The target is a carrier domain-containing protein from an Actinomycetota bacterium, possibly a single domain of a larger protein. Its site is a largely helical surface, with leucine and methionine side chains lying beside an arginine and several acidic residues. The binder is an antibody Fv.

Target sequence: MSVDVNAILELMVAELDLDEGEIEPTSTMDEVENWDSLGHLRVCMALEAAHGVKIPMEKVPELVSVPAIVAFLENT

Starting design: VH: EVQLVESGGGLVQPGGSLRLSCAASGFDITTYIIHWVRQAPGKGLEWVASIFTYWSIISYADSVKGRFTISADTSKNTAYLQMNSLRAEDTAVYYCARLGIYYGSGSGRTDDSSYWGQGTLVTVSS VL: DIQMTQSPSSLSASVGDRVTITCRASQSISRDFAWYQQKPGKAPKLLIYSVSYLQSGVPSRFSGSRSGTDFTLTISSLQPEDFATYYCQQDNLKLTFGQGTKVEIK

Modelled complex:
């Protein structure tokens, strides 16, 4: 599907309770303090709901950067 | 209405086993993290185990790892805690809880993200 | 694993007093942090979620804040119904509770 990176960043700001500028199109999970294991599950569930996709459980630990999330959604 | 009801507590000898049940209603346990939290008489809260069945994620406190097993039967909307090799220090009221703290701008979700059962007493004594 | 060190263990205060309870995390944690109130014989009740957000139905005299790894619950004007034990809690799939603070009304 076509992917709106800004929409993904907005979703992540909401689910992780981020401040402006805390996340960027190149961000990784280890760079963002509030992107912890619980927050990651929230993001993944929200991505499923917003994009109408299912994330296989083996993919959940792999989607740990904005580029990885974008690549996954583009190939779905 | 969201409810959690624990059952299965009782008196057991050291080395014995018990299985606790947490029957959920008003929501589907599949998409929420369910926790077991215990409280020994006169003591504080201690997390025991968690299960997120949607992606098969299970976590245990070090104090119970290898002795306790958390599981769920999603067709019965029920979580379980199998407790083996019980010790006196396992004596406590055991709560099940849905403790997810969620943000949801634009999702329409409310702030009522914490639900606890009434607890079930487990006594491990000779 | 994350340790949550709560202080004080207990306190006594008068109705109308400002009460402050502190919880220190052993390392940096996310905003998945909450305060609970527990009265004898009852399950814990959520007061504050995500550091500073008041749970529905909780009086505005309760507030939460954070400075680094130090988290604070404040009761601006203690009421008789606030006699209870308070717990902090962090959640990163493994939960950690503080050891609790018993608040007694003089």
């Amino acid at each position: 599907m076509s992917v709106d990176v800004n929409a993904i960043l907005e979703l992540m700001v909401a689910e992780l309770d981020l401040d402006e500028g805390e996340i960027e199109p190149t961000s990784t999970m280890d760079e963002v303090e509030n992107w912890d294991s619980l927050g990651h599950l929230r993001v993944c569930m929200a991505l499923e709901a917003a994009h109408g996709v299912k994330i296989p459980m083996e993919k959940v630990p792999e989607l740990v950067s904005v580029p990885a999330i974008v690549a996954f959604l583009e190939n779905t | 209405e969201v409810q959690l009801v624990e059952s299965g507590g009782g008196l057991v000898q050291p080395g014995g086993s018990l299985r606790l049940s947490c029957a959920a209603s008003g929501f589907d346990i599949t998409t929420y993290i369910i926790h077991w939290v215990r409280q020994a008489p006169g003591k504080g809260l201690e997390w025991v185990a968690s299960i997120f069945t949607y992606w098969s994620i299970i976590s245990y406190a070090d104090s119970v790892k290898g002795r306790f097993t958390i599981s769920a039967d999603t067709s019965k909307n029920t979580a379980y805690l199998q407790m083996n090799s019980l010790r006196a220090e396992d004596t406590a009221v055991y709560y099940c809880a849905r403790l997810g703290i969620y943000y949801g701008s634009g999702s329409g979700r409310t702030d009522d993200s914490s639900y606890w059962g009434q607890g079930t007493l487990v006594t491990v004594s000779s | 694993d994350i340790q949550m060190t709560q202080s004080p263990s207990s306190l006594s205060a008068s109705v109308g007093d400002r009460v402050t309870i502190t919880c220190r995390a052993s390392q940096s944690i996310s905003r998945d942090f909450a305060w609970y109130q527990q009265k004898p014989g009852k399950a814990p009740k959520l007061l504050i979620y995500s550091v500073s957000y008041l749970q529905s139905g909780v009086p505005s005299r309760f507030s939460g804040s954070r400075s680094g790894t130090d988290f604070t619950l404040t009761i601006s004007s203690l009421q008789p119904e606030d006699f209870a034990t308070y717990y902090c809690q962090q959640d990163n799939l493994k939960l950690t509770f503080g050891q609790g603070t018993k608040v007694e009304i003089k």

Numbering runs sequentially along each chain, not by an antibody scheme, and binder residues are marked heavy or light. All structures here are computer models, and every effect on binding is predicted from them rather than measured. The starting design is the first running best.

The first candidate carries heavy Y54K, I57F and Y102F, a change predicted to hurt binding severely. In the running best, heavy Tyr54 hydrogen-bonds to target Glu48, heavy Ile57 rests on target Leu41, and heavy Tyr102 lies against target Arg42. Lysine could in principle pair with the glutamate, but the candidate finds no reliable placement, so its contacts are unknown.

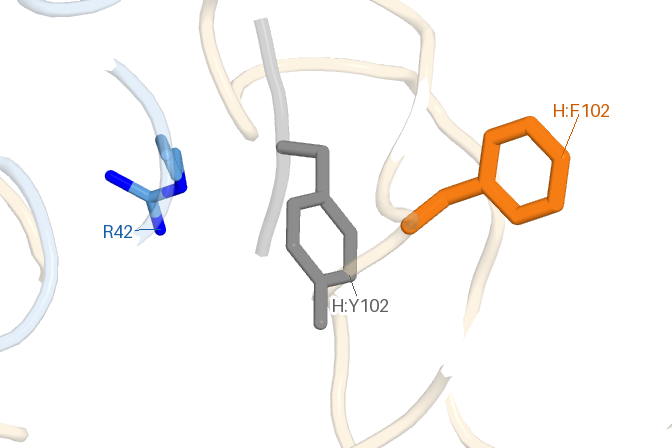
Heavy Y102F overlaid on the earlier pose near target Arg42, with the old side chain gray, the new one orange and target residues blue. Throughout, dashed lines are the polar contacts of just the one model drawn; the text goes by what most predictions agree on, which may be fewer bonds.

The predicted effect of heavy Y54R and W55K with light R31A, judged against the running best, is a large reduction in binding. Heavy Trp55 covers target Leu41, Cys44, Met45, Met57 and Val60 and hydrogen-bonds to the target Ile55 backbone, while light Arg31 forms a salt bridge with target Asp17. No dependable pose emerges. A charged lysine probably suits that hydrophobic patch poorly, and alanine cannot keep the bridge.

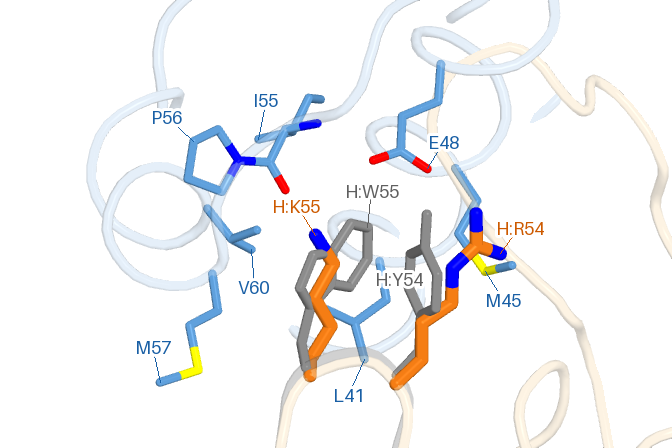
Heavy W55K and Y54R overlaid near target Leu41, Met45, Glu48 and Met57.

Predicted affinity class for heavy I57Y and I101L with light Y53L: badly compromised. Heavy Ile101 only grazes target Arg42, as light Tyr53 does target Asp17. Tyrosine might crowd target Leu41 where heavy Ile57 fits, but the pose is unresolved and the contacts do not explain so large a loss.

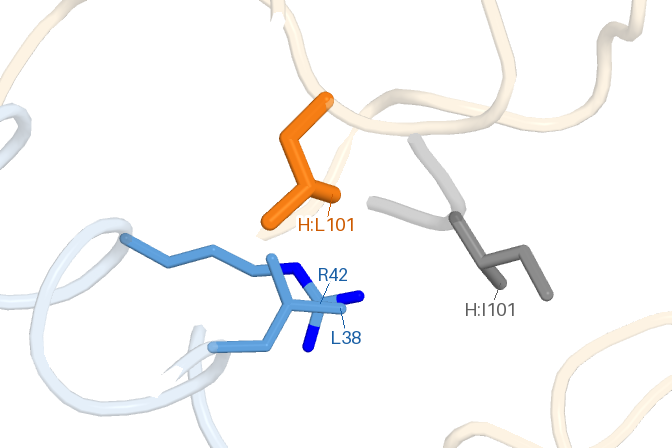
Heavy I101L overlaid near target Leu38 and Arg42.

Relative to the running best, heavy F52H, Y54K and W55F are predicted to strongly disfavor complex formation. Heavy Phe52 sits on target Leu41 and Met45, so three aromatic contacts in CDR-H2 change together. Histidine is more polar, and phenylalanine lacks tryptophan's breadth and hydrogen-bond donor. Either could contribute to the failure to settle on a pose.

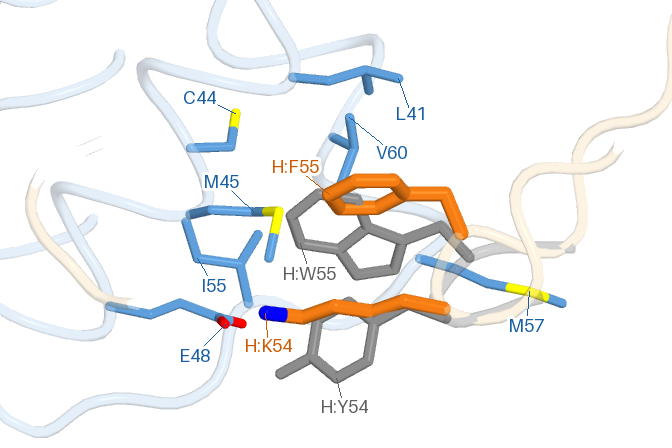
Heavy W55F and Y54K overlaid near target Leu41, Cys44, Met45 and Glu48.

The heavy Y54F, I57P and G104S change is expected to hurt binding greatly. Phenylalanine has no hydroxyl to offer target Glu48, proline may distort the loop over target Leu41, and serine restricts a glycine position that skims target Glu15. Without a trustworthy pose, these remain possibilities.

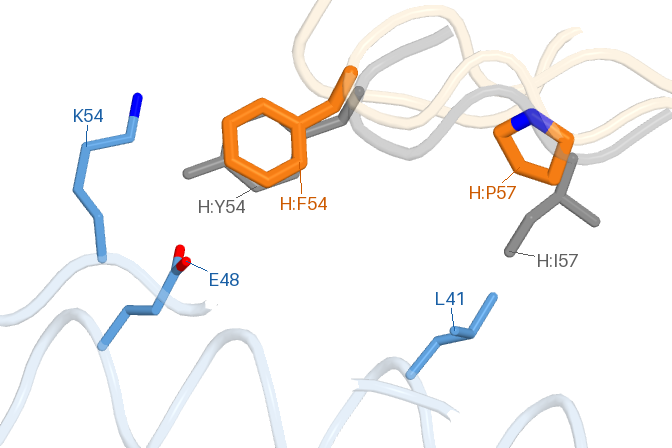
Heavy Y54F and I57P overlaid near target Leu41, Glu48 and Lys54.

For heavy T30S, I57M and S113G, the computed effect on binding is a reduction. Heavy Met57 still meets target Leu41, and the other two positions make no persistent contact before or after. The contacts leave the loss unexplained, though methionine's greater flexibility may play a part.

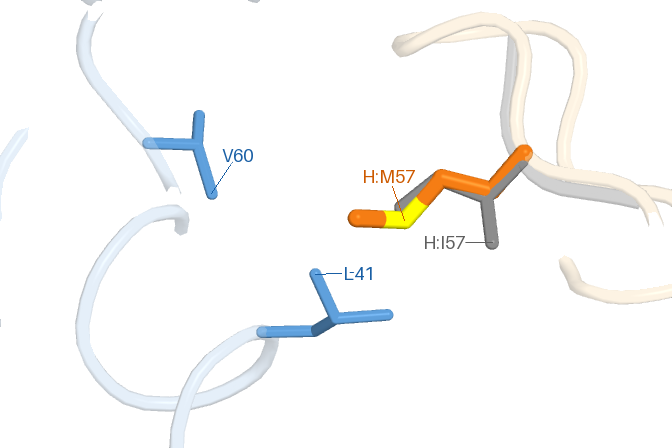
Heavy I57M beside target Leu41 and Val60.

Expected affinity class for heavy I101H with light D91S and L93H: severely compromised. Light Asp91 lies against target Leu38, and light Leu93 against target Ser37, Leu38 and Leu41. The candidate cannot be placed with confidence. A polar ring is plausibly a poor replacement for leucine among leucines.

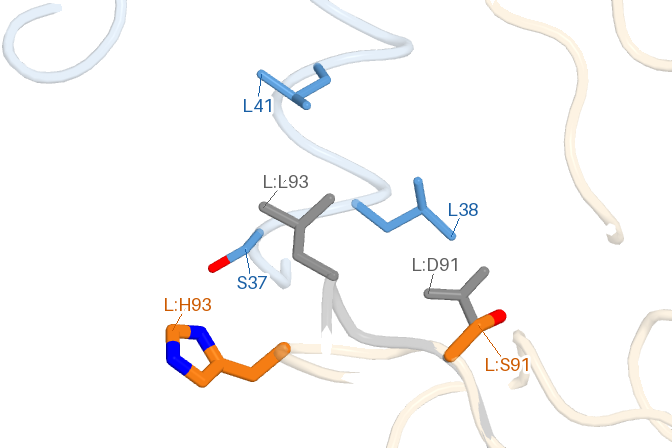
Light L93H and D91S overlaid near target Ser37, Leu38 and Leu41.

Heavy Y103H with light I29V and Y53G seems, in the model, to leave complex formation about where the running best has it. Heavy His103 only brushes target Glu15, where tyrosine made fuller contact. Light Val29 stays marginal at target Glu33, and light Gly53 loses a faint touch on target Asp17. These peripheral side chains appear to contribute little here. The starting design remains the running best.

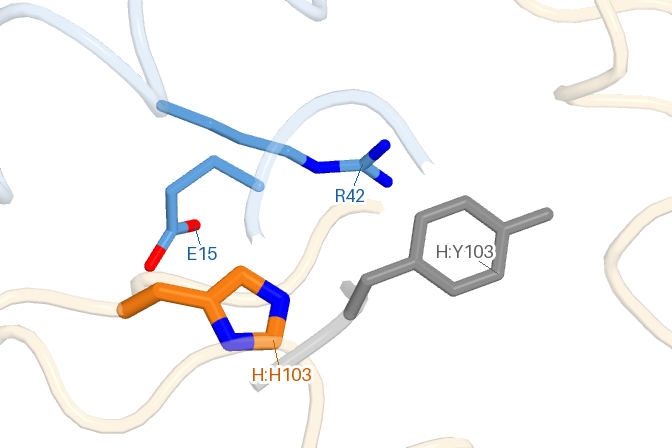
Heavy Y103H near target Glu15 and Arg42, with the old binder laid onto the new pose.

The combination of heavy I101L and Y102F with light D91G is predicted to hurt binding badly. It alters two neighbors of target Arg42 and removes a side chain from target Leu38, and no credible pose results. Both heavy substitutions appear in earlier poor candidates, but never alone, so neither can be singled out.

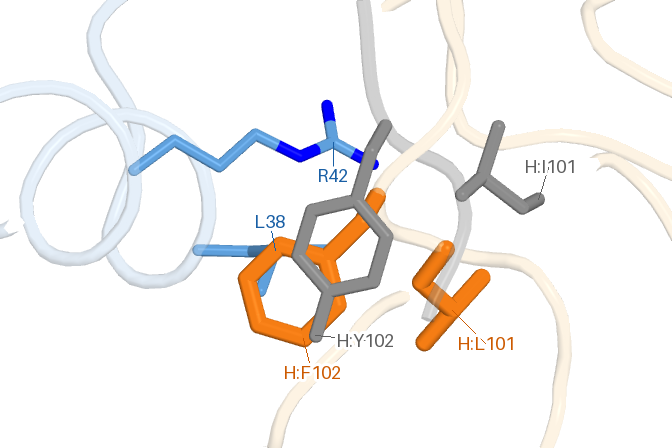
Heavy Y102F and I101L near target Leu38 and Arg42.

The modelled effect of heavy Y54A with light R31L and N92R is a steep reduction in binding. Light Asn92 nestles against target Asp36 and Ser37 and hydrogen-bonds to the backbone of target Ser37 and Leu38. Arginine may be too long for that niche, while the other substitutions remove polar partners for target Glu48 and Asp17. The pose is uncertain.

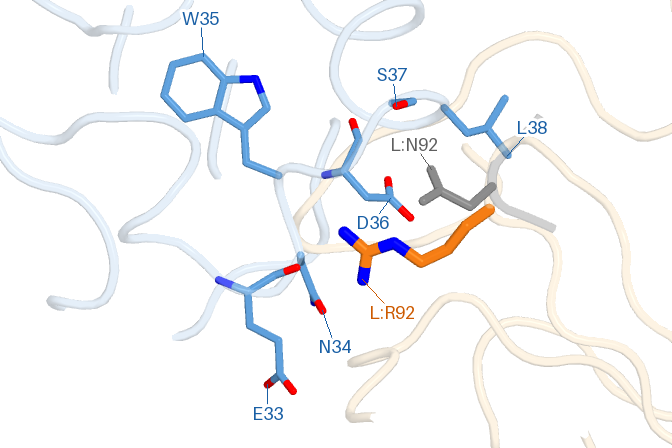
Light N92R overlaid near target Asp36, Ser37 and Leu38.

Predicted affinity class for heavy F52D, I101P and S105G: greatly compromised. Aspartate would put a charge where heavy Phe52 covers target Leu41 and Met45, which is probably costly. Proline and glycine could also reshape CDR-H3 where it skirts target Arg42 and Ala14, though no reliable pose shows this.

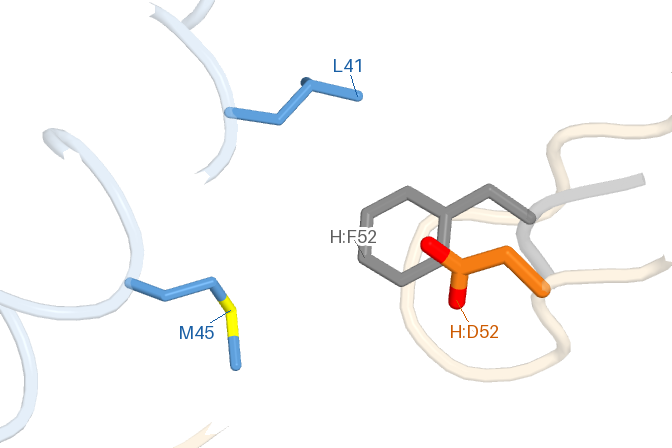
Heavy F52D near target Leu41 and Met45.

Against the running best, heavy Y54R and S105R with light N92L are expected to strongly disfavor the complex. Leucine's side chain cannot make the backbone hydrogen bonds of light Asn92. The arginines, introduced near target Glu48 and Ala14, evidently do not compensate, and the candidate has no settled placement.

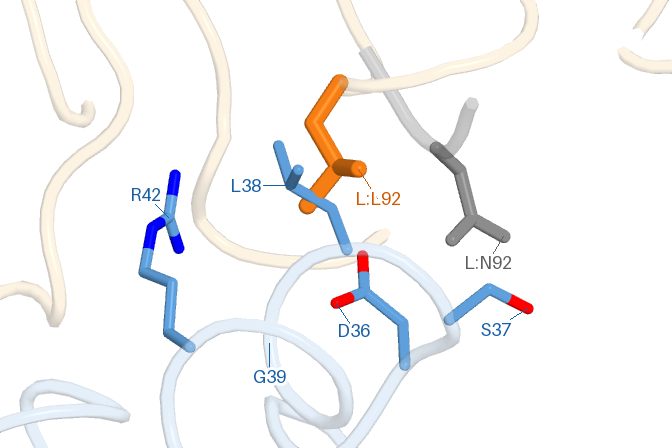
Light N92L overlaid near target Asp36, Ser37 and Leu38.

The heavy Y103S, light D32W and light N92D change is predicted to help binding. Light Asp32 touched target Leu38 and bridged to target Arg42, but sat close to the like charge of target Asp36. Tryptophan spreads across target Leu16, Asn34, Leu38, Gly39 and Arg42, hydrogen-bonding to target Asp36 and the target Asn34 backbone. Light Asp92 keeps asparagine's backbone hydrogen bonds despite its own nearness to target Asp36. Heavy Ser103 leaves target Glu15 and just reaches target Arg42.

Nearby, light Arg31 trades its salt bridge with target Asp17 for bridges with target Glu22 and Glu33, light Tyr53 settles against target Asp17, and light Ser28 loses its hydrogen bond to target Glu33. Tryptophan's broad fit is the likeliest source of the gain, though it is not tested alone. All three substitutions carry forward into the new running best.

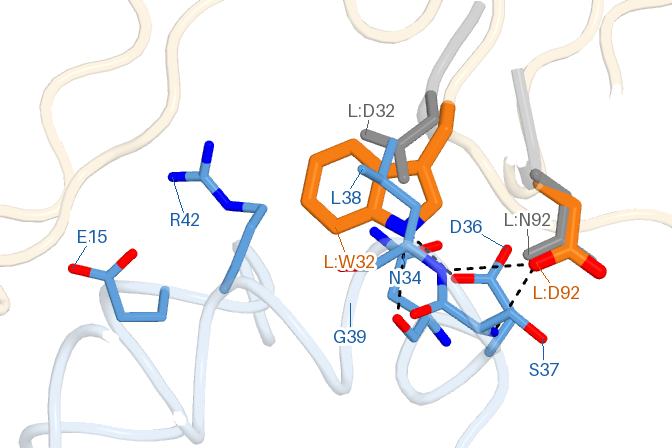
Light D32W and N92D among target Asn34, Asp36, Ser37, Leu38 and Arg42.

The predicted effect of heavy T31F with light R31K and W32M, judged against this running best, is a large reduction. Heavy Phe31 keeps threonine's contact with target Met45. Light Lys31 holds target Asn34 but loses both glutamate bridges, and light Met32 makes only glancing contacts. Light Tyr53 also lets go of target Asp17. Positive charge and hydrophobicity alone seem insufficient at these CDR-L1 positions, where shape and hydrogen bonding probably matter too.

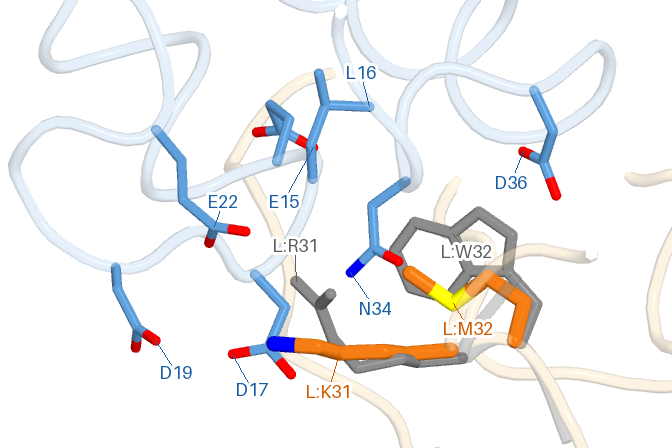
Light R31K and W32M near target Asp17, Glu22, Asn34 and Asp36.

Predicted affinity class for heavy G100E, I101V and G108R: improved. Heavy Gly108 offered only a backbone hydrogen bond to target Glu15. Arginine instead lies along target Ala14 and Asp17, forms a salt bridge with the latter and hydrogen-bonds to the target Leu18 backbone. Heavy Val101 keeps isoleucine's backbone hydrogen bond to target Arg42 and now fits against target Leu41, Arg42 and Met45. Heavy Glu100, at a position previously out of contact, also bonds to target Arg42 through its backbone.

Heavy Leu99 gains target Leu38 and heavy Tyr102 gains target Ala49, suggesting that CDR-H3 seats more fully. That apparently outweighs light Trp32 losing target Arg42 and heavy Arg109 approaching that like charge. The three substitutions share the credit and enter the running best.

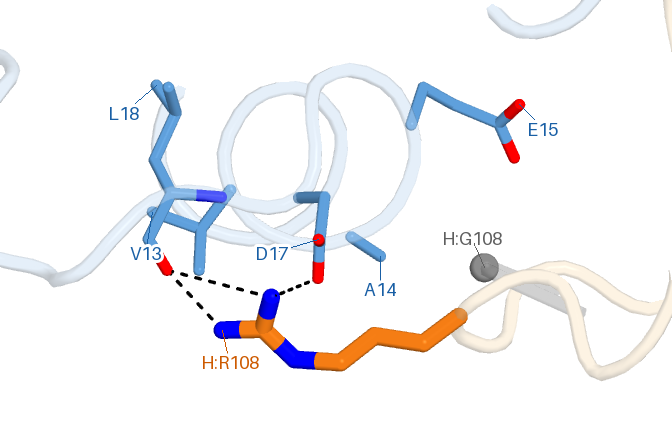
Heavy G108R near target Ala14, Glu15, Asp17 and Leu18.

Relative to the running best, heavy S56I and V101E with light R31D are computed to strongly disfavor complex formation. Heavy Glu101 loses all of valine's steady contacts, and neighboring heavy Leu99 and Glu100 lose their holds on target Leu38 and Arg42. Light Asp31 retains target Asn34 but cannot bridge to the glutamates. Heavy Ile56, like serine, hardly reaches target Met57. The two new acids are the likely causes.

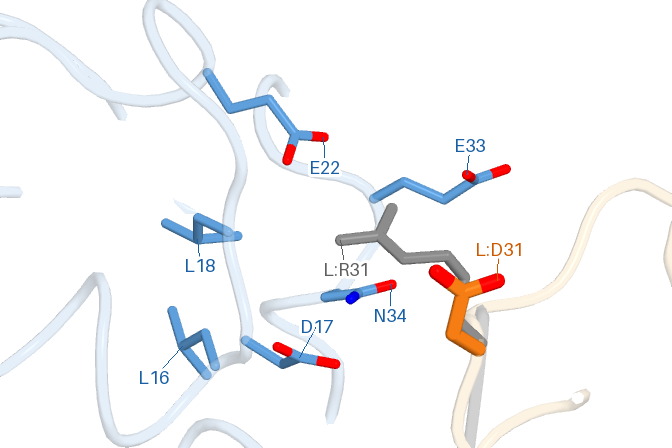
Light R31D near target Asp17, Glu22, Glu33 and Asn34.

The heavy Y54F, light R31G and light D92Y change is predicted to hurt binding severely. It removes the hydroxyl linking heavy Tyr54 to target Glu48 and Lys54, deletes the salt bridges of light Arg31, and puts a bulky ring beside target Ser37. With no convincing pose, their shares cannot be separated.

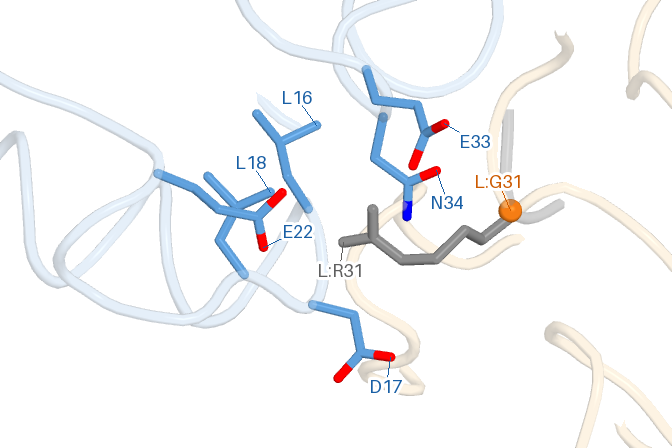
Light R31G overlaid near target Asp17, Glu22, Glu33 and Asn34.

The expected effect of heavy V101Q and R109D with light D92K is a large reduction in binding, and the pose is undetermined. The two charge reversals look complementary to target Arg42 and Asp36. However, lysine probably cannot reproduce the backbone hydrogen bonds of light Asp92, and glutamine brings a polar group to valine's largely hydrophobic seat.

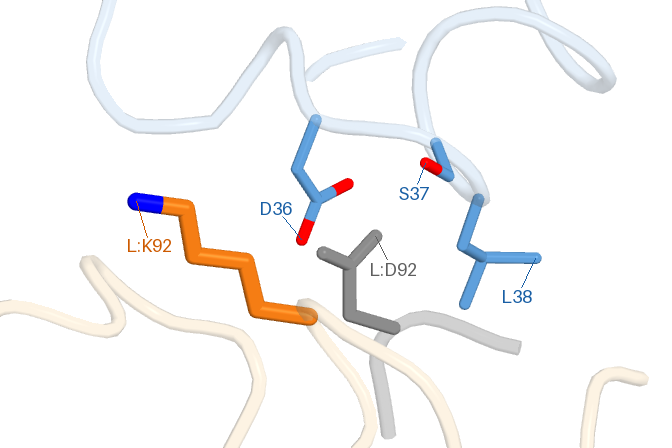
Light D92K overlaid near target Asp36, Ser37 and Leu38.

The overall best carries heavy G100E, I101V, Y103S and G108R with light D32W and N92D. It is predicted to bind far better than the starting design, with a confidently modelled interface.

Final design: VH: EVQLVESGGGLVQPGGSLRLSCAASGFDITTYIIHWVRQAPGKGLEWVASIFTYWSIISYADSVKGRFTISADTSKNTAYLQMNSLRAEDTAVYYCARLEVYSGSGSRRTDDSSYWGQGTLVTVSS VL: DIQMTQSPSSLSASVGDRVTITCRASQSISRWFAWYQQKPGKAPKLLIYSVSYLQSGVPSRFSGSRSGTDFTLTISSLQPEDFATYYCQQDDLKLTFGQGTKVEIK

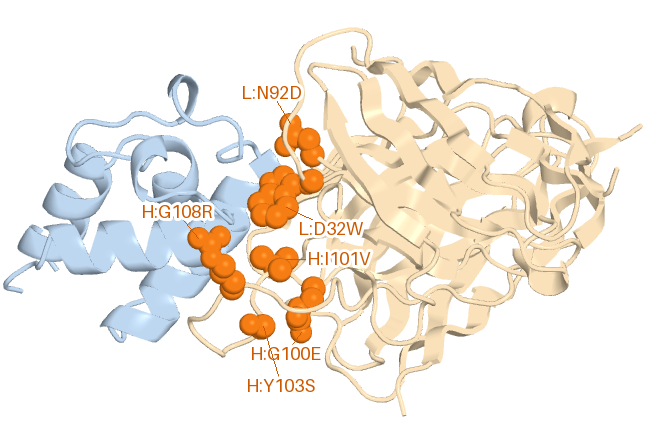
The final complex, with the target pale blue, the binder pale orange and side chains that differ from the start as orange spheres.

The predictions favor hydrophobic cover for target Leu38, Leu41 and Met45: aromatic heavy Phe52 and Trp55, branched heavy Ile57 and Val101, and light Leu93. At the edge, heavy Tyr54 supplies both a ring and a hydroxyl for target Glu48. Around target Asn34 and Asp36, they favor a broad hydrogen-bonding ring at light 32 and a short polar acceptor, aspartate or asparagine, at light 92. Arginines at light 31 and heavy 108 engage target Glu22, Glu33 and Asp17, while the CDR-H3 backbone holds target Arg42.

They disfavor charges on the hydrophobic patch, bulky side chains at light 92, and replacing heavy Tyr54 or light Arg31, even conservatively. Matching charges at the expense of shape and hydrogen bonds also fares poorly. Since every candidate combines three substitutions, these preferences for individual positions remain inferences.